The starting design is a 92-residue minibinder that lies against its target, an N-acetyltransferase domain-containing protein from Cyanophyceae, mainly through its second and third helices. All structures and binding effects described here are computed, not measured.

Target sequence: MFASKTPRIITRTNDEDLVLPALNQLFAKAGQPVRDLAKLEIALQNSLLFVTARILRDDAVVGFVRVTGDGVFNAAIWDFVVDPSLSNGEDIKKMLLQRLKQEIRRTGLQCSVTIFAQPEDVAFLQKANFSEDQDGIQAMALRRGLLKWRSPF

Starting design: MTLQEKIEKAIEEENYVEADKLGDEYFKQHEKLIVVEEDGNVYLKDADTGEVLLGHPKGKIDWDDLSPLEEFLADEMRRLLRKKKKGLSKNQ

Predicted structure:
């Protein structure tokens, strides 16, 4: 047994070394659908920025988050995900959001920021100064007819 | 405490949130880092001040004995080396 503690994590903005299959492996580990690689590439290209978290020693991608939007009125945070097998997952979530907030300030992005979060992240996000505003802007999904439904992935 | 000492303390405490924040602060102070290769040796240098941050012109880096700050620097050095190899393919 090694004497190692939890692995050292770093974050990177717009990580040029990100391999998309590795990102899909992260999604799969988190119980999320794997994405079509061509669509995933387009999604990243159209994102305002994205942040990865990696284990420093072996470069394993263990966390991810991306931001979309016009960058002047609205920004939306999507795909906030951390490898659930790691004991320090909450710290990795903090690191992702910390880096994201720093990059928003650094780039001068002065707009409303909303996160589209998994249900299990709501309690964490509330501690991180996100709030649900039941009297504010509401998210409403476009309903498609049953005969015309298509997978969004 | 110096920034290096703060990073070392943060890593000792497994406070990687603080360590990553401190590393970002360090790189803000060294905005123009370059990798120099001389006589088969590699080192990381601040282009503005001339300060060598990792490695030595006449010596090899001991990759197995890096301080917590040097681990950030080594990661940045490796990133810059990969970028250098790719950067020429995009021009022209």

Just before helix 2, binder E14 meets target K5 and T6. Within that helix, Y16 lies along target T6, P7, R8 and M95, and V17 and K21 touch the target helix bearing M95 and Q98. Binder D20 hydrogen-bonds to target T11 and, like D24, pairs with target R99. From helix 3, E71 and F72 meet target R8, D75 pairs with target R12, and R82 and K86 pair with target D17.

Swaps always refer to the binder. Each design is compared with the parent sequence, meaning the best one so far.

Problem: Suppose V17K+R82A is introduced. What happens to predicted binding?

Solution: It falls sharply, and no reliable bound structure emerges. Lysine puts a charge where V17 rests on target M95, while alanine cannot keep R82's salt bridge to target D17. Either could be responsible.

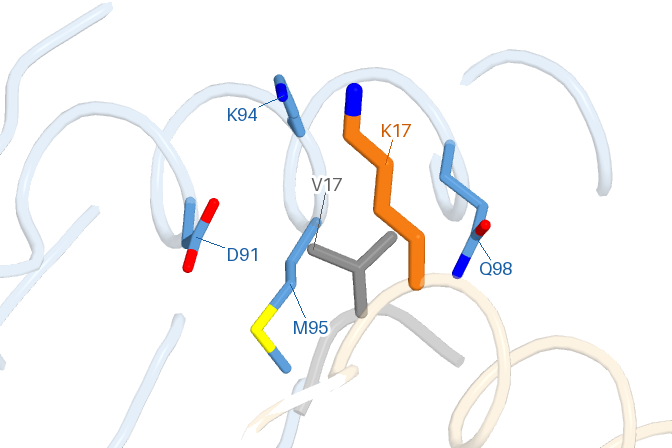
V17K laid onto the parent's pose near target D91, K94, M95 and Q98, with the old side chain gray, the new one orange and target residues blue. The close-ups each come from a single predicted structure, whose polar contacts are dashed; the description keeps to bonds found in a majority of the models.

Problem: Rate Y16V+V17E+R82K as positive, negative or null for predicted affinity.

Solution: Strongly negative, with no dependable pose. Valine lacks the ring and hydroxyl that Y16 lays along target T6 to R8. Glutamate brings a negative charge near target D91 and M95, probably a harsher change than the charge-preserving R82K.

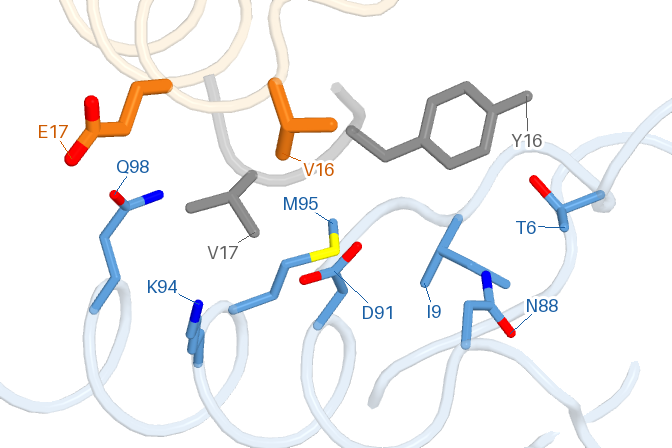
Y16V and V17E laid onto the parent's pose near target T6, D91, M95 and Q98.

Problem: Is D24S+F72K+D75Q expected to increase affinity for the target?

Solution: No; a large decrease is expected, and the binder cannot be placed with confidence. The swaps remove acids that pair with target R99, R106 and R12, and put lysine beside target R8. This arginine-rich surface plausibly resists a more positive partner.

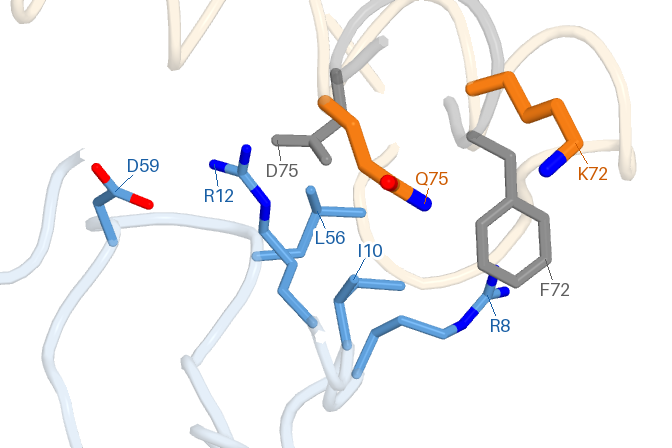
D75Q and F72K with target R8, I10, R12, L56 and D59.

Problem: K21R+K86R goes into the parent sequence. How does modelled binding respond?

Solution: It increases, and this design becomes the parent sequence. R21 rests on target Q98 as the lysine did. K86 pairs only with target D17, whereas R86 also reaches target E16. Arginine's broad charged tip may suit these adjacent acids, though neither swap is tested alone.

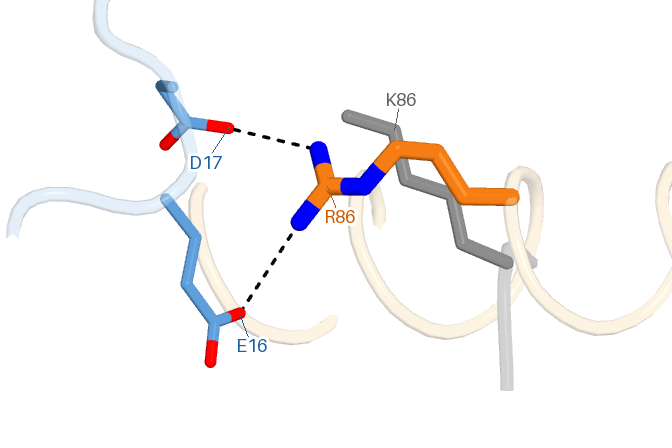
K86R with target E16 and D17.

Problem: Is Y16W+D24S+F72E positive, negative or null for computed affinity?

Solution: Strongly negative, and no trustworthy complex forms. Tryptophan is bulkier than Y16 and lacks its hydroxyl, serine gives up the salt bridges to target R99 and R106, and glutamate replaces the ring lying on target R8 and I10. Complementary charge near that arginine is apparently not enough to offset the rest.

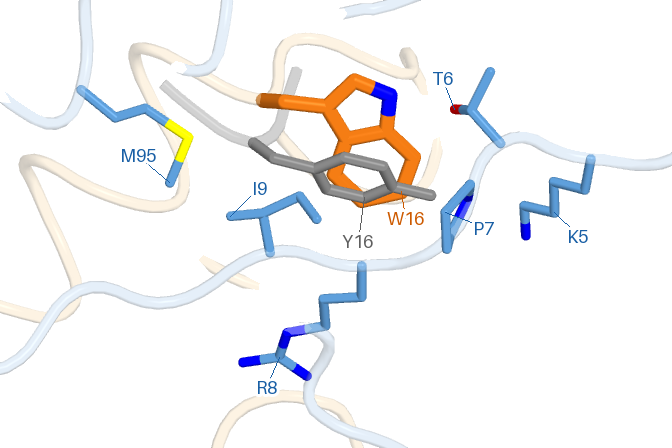
Y16W laid onto the parent's pose beside target T6, P7, R8 and M95.

Problem: Should R21K+D75Q raise predicted affinity?

Solution: No; a steep drop is predicted, with no convincing pose. R21K restores the starting residue, which also touches target Q98. Suspicion therefore leans toward D75Q, whose neutral amide cannot form a salt bridge with target R12.

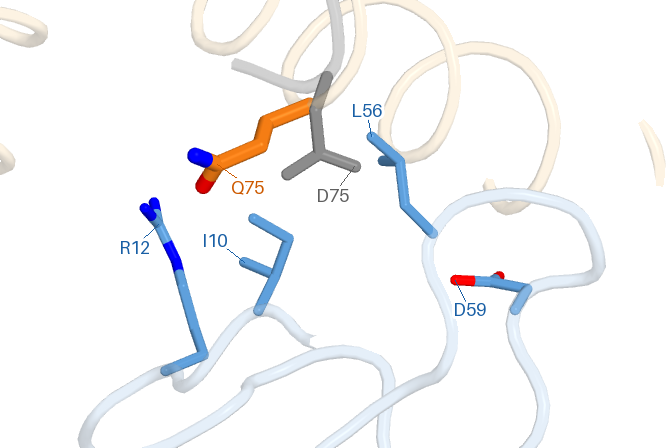
D75Q with target I10, R12, L56 and D59.

Problem: What happens to predicted binding with R21K+R79Y+R82A?

Solution: It decreases greatly, and the binder's position becomes uncertain. R79 only grazes target D17, but R82 forms a salt bridge with it. Removing both arginines probably weakens the attraction between helix 3 and that acidic loop.

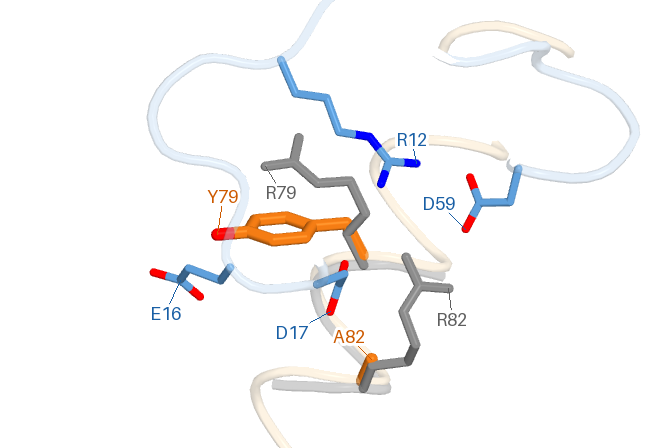
R79Y and R82A laid onto the parent's pose near target R12, E16, D17 and D59.

Problem: Rate the likely effect of Y16Q+D20E on affinity.

Solution: Negative in the prediction, and the binder shifts. Q16 leaves the tyrosine's site on target T6 to R8 and hydrogen-bonds to target I9 and T11. E20 keeps the salt bridge to target R99 and adds target R12, but loses the hydrogen bonds to target T11. Binder I11 and E14 also lose their hold, so the new contacts seem a poor trade for the original seating.

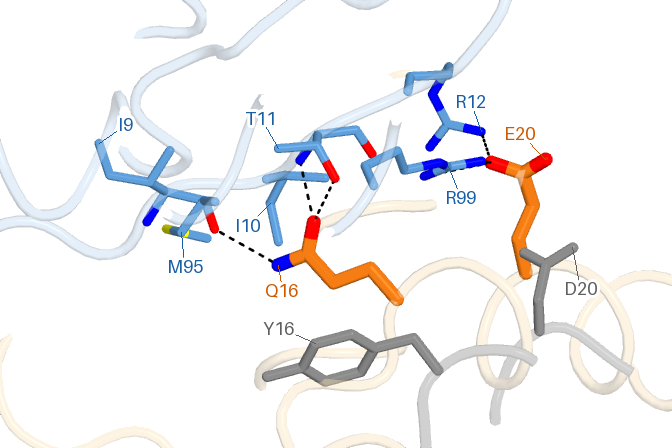
Y16Q and D20E, with the old binder laid onto the new pose, near target I9, T11, R12 and R99.

Problem: Is an affinity gain expected from V17K+R79Y+R86L?

Solution: No; a large loss is expected, with no settled pose. Lysine again replaces a nonpolar contact on target M95. Leucine cannot maintain R86's salt bridges to target E16 and D17, and R79Y removes another positive charge nearby. Two separate patches may suffer at once.

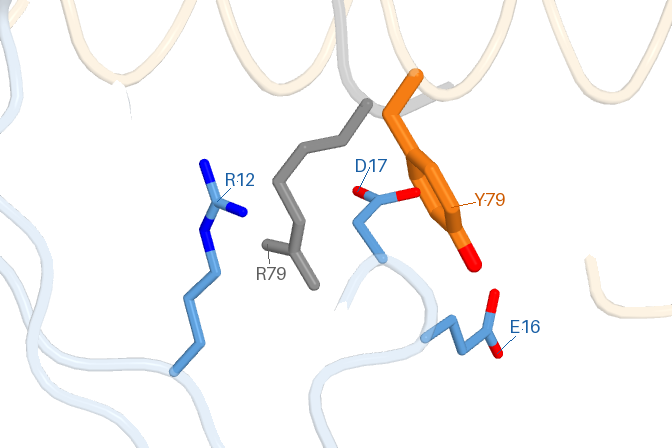
R79Y laid onto the parent's pose near target R12, E16 and D17.

Problem: Suppose V17L+H56L+E71Q is introduced. What happens to modelled binding?

Solution: It increases greatly, and this design becomes the parent sequence. L17 stays on target M95 and packs against target Q98, leaving target D91. Q71 trades a salt bridge for a hydrogen bond to target R8 and also touches target L56, as binder W63 now does. Y16 adds contacts with target T6 and I9, while binder position 56 makes no lasting contact before or after. Better nonpolar packing is a plausible cause, but the credit cannot be divided.

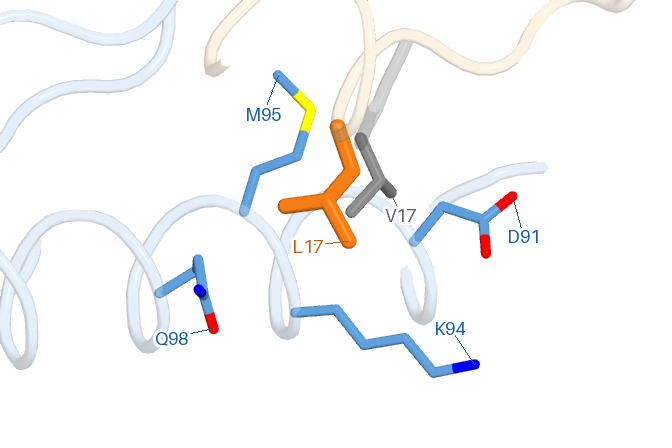
V17L with target D91, K94, M95 and Q98.

Problem: Rate F72Y+L73K as positive, negative or null for predicted affinity.

Solution: Strongly negative. Y72 keeps the ring on target R8, hydrogen-bonds to it and touches target I10, yet binder E14 and Y16 lose hydrogen bonds to target T6. Position 73 has no stable target contact with either residue, so any harm from lysine is probably indirect, perhaps through the binder's own packing.

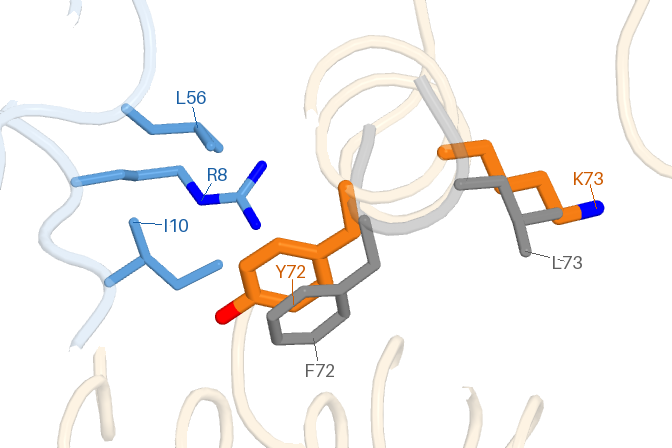
F72Y and L73K with target R8, I10 and L56.

Problem: Is R21K+W63Y+R86K expected to increase affinity?

Solution: No; a large decrease is expected, and no reliable pose remains. The lysines undo the earlier favorable pair of swaps, including the arginine that spans target E16 and D17. Tyrosine also offers less surface than W63 for covering target L56 and R57, which may add to the loss.

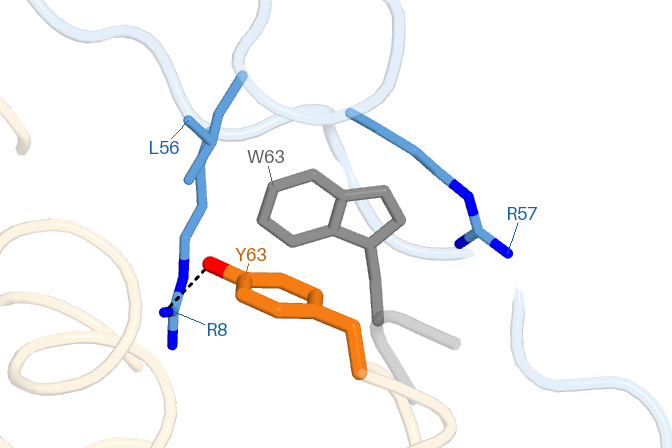
W63Y with target R8, L56 and R57.

Problem: With E12D+E14R+R86Q in place, what happens to computed binding?

Solution: It falls sharply. E12 only brushes target K5, but E14 rests on it and hydrogen-bonds to target T6, and R86 pairs with target E16 and D17. None of the replacements holds a steady contact. R14 may be repelled by the target's lysine, and Q86 has no charge to offer the acids.

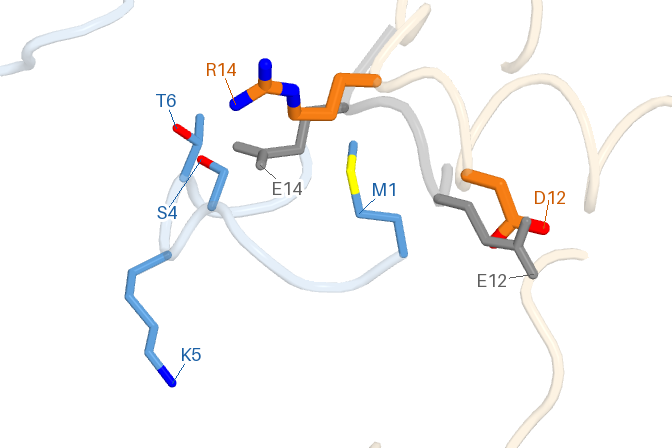
E14R and E12D with target S4, K5 and T6.

Problem: How does F72Y+D75S rate for predicted affinity?

Solution: Negative. Y72 hydrogen-bonds to target R8 and spreads onto target I10 and L56. S75 avoids the aspartate's like-charge approach to target D59, but reduces the salt bridge with target R12 to a hydrogen bond. As in the other F72Y design, hydrogen bonds to target T6 disappear, hinting that the added hydroxyl disturbs the fit farther away.

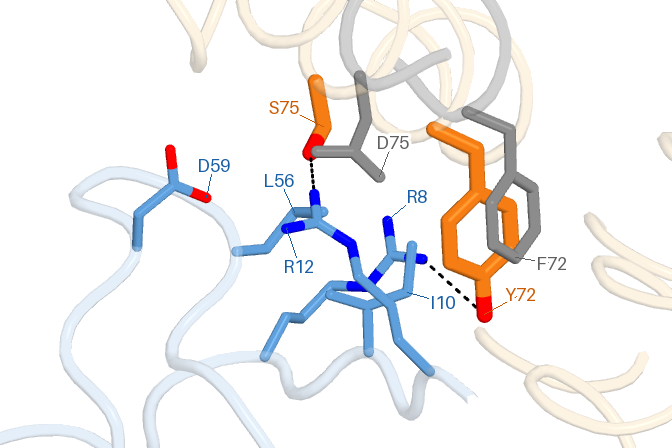
D75S and F72Y with target R8, I10, R12, L56 and D59.

Problem: Does the prediction favor E14D+D20E+R78L over the parent sequence?

Solution: No; much weaker binding is predicted. E20 preserves the aspartate's bonds to target T11 and R99, so its contacts explain little. The shorter D14, however, hardly reaches target T6. L78 loses the arginine's salt bridge to target D59 and hydrogen bond to the backbone of target L56, and binder R82 also parts from that acid. These losses are the likelier causes.

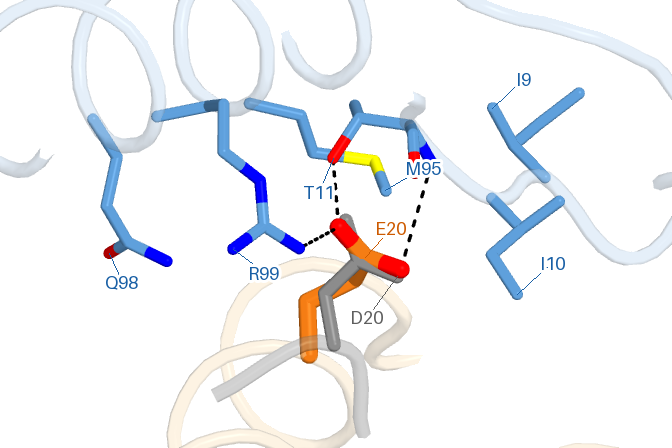
D20E with target I10, T11, M95 and R99.

Problem: Suppose Y16L+D64R+D75Y is introduced. What happens to predicted binding?

Solution: It decreases greatly. L16 keeps only target M95, giving up the tyrosine's contacts from target T6 to I9. R64 loses the aspartate's salt bridge to target R57. Y75 packs on target I10, L56 and D59 but no longer pairs with target R12, and binder D20 loses its salt bridge to target R99. The added packing apparently cannot repay so much.

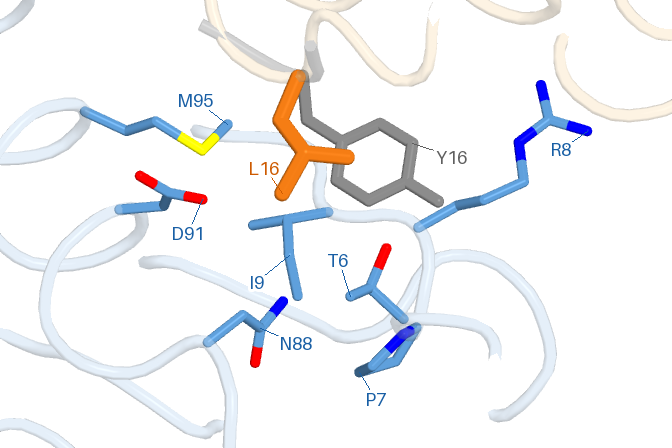
Y16L with target T6, P7, R8, I9 and M95.

Problem: Rate L17V+D20E+D75Q as positive, negative or null for modelled affinity.

Solution: Negative. V17 still touches target M95 and Q98 and adds target K94, while E20 still bonds to target T11 and R99. Q75 replaces the salt bridge to target R12 with hydrogen bonds to target R12, L56 and D59. The lost charge pair may matter, as may Y16 slipping off target P7 and I9, but the contacts single out no one swap.

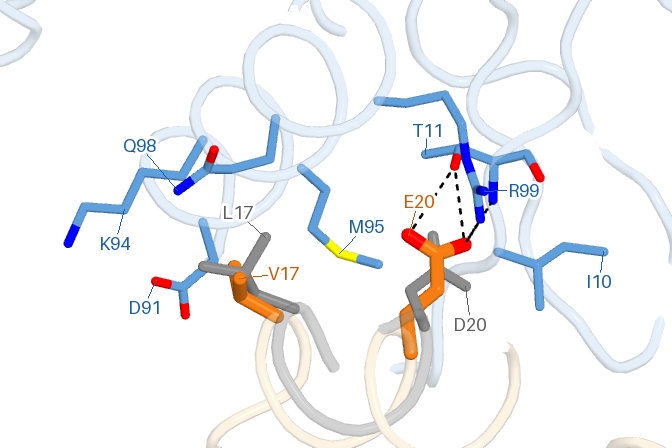
D20E and L17V with target T11, K94, M95, Q98 and R99.

The best design overall carries V17L+K21R+H56L+E71Q+K86R. It is predicted to bind far better than the starting design, with a confidently modelled interface.

Final design: MTLQEKIEKAIEEENYLEADRLGDEYFKQHEKLIVVEEDGNVYLKDADTGEVLLGLPKGKIDWDDLSPLEQFLADEMRRLLRKKKRGLSKNQ

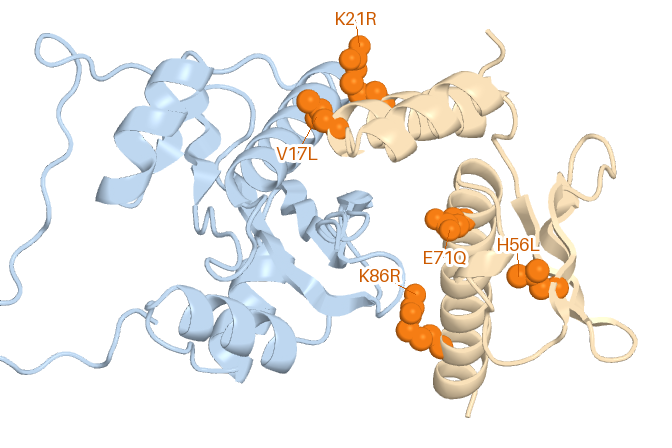
The whole final complex, with the target pale blue, the binder pale orange and side chains that differ from the start as orange spheres.

Because the swaps come in groups, preferences at single positions are inferences. Around helix 2, the predictions favor glutamate at binder position 14 and tyrosine at 16 to hold the target's K5 to I9 stretch, and a nonpolar residue at 17, leucine in the best design, against target M95 and Q98. They favor aspartates at 20 and 24 for target R99, with D20 also bonding to target T11.

In and just before helix 3, they favor binder W63 and D64 against target L56 and R57, Q71 and F72 beside target R8, and D75 paired with target R12. Arginines at 78, 82 and 86 answer the target's acidic D59, E16 and D17.

The changes to avoid, by these predictions, are a charge at binder position 17, replacement of the rings at 16, 63 or 72, lengthening of D20, and removal of the charges at 24, 75 or the end of helix 3. New contacts at one spot are a poor bargain when they come with a looser hold on target T6 or the loss of these charge pairs.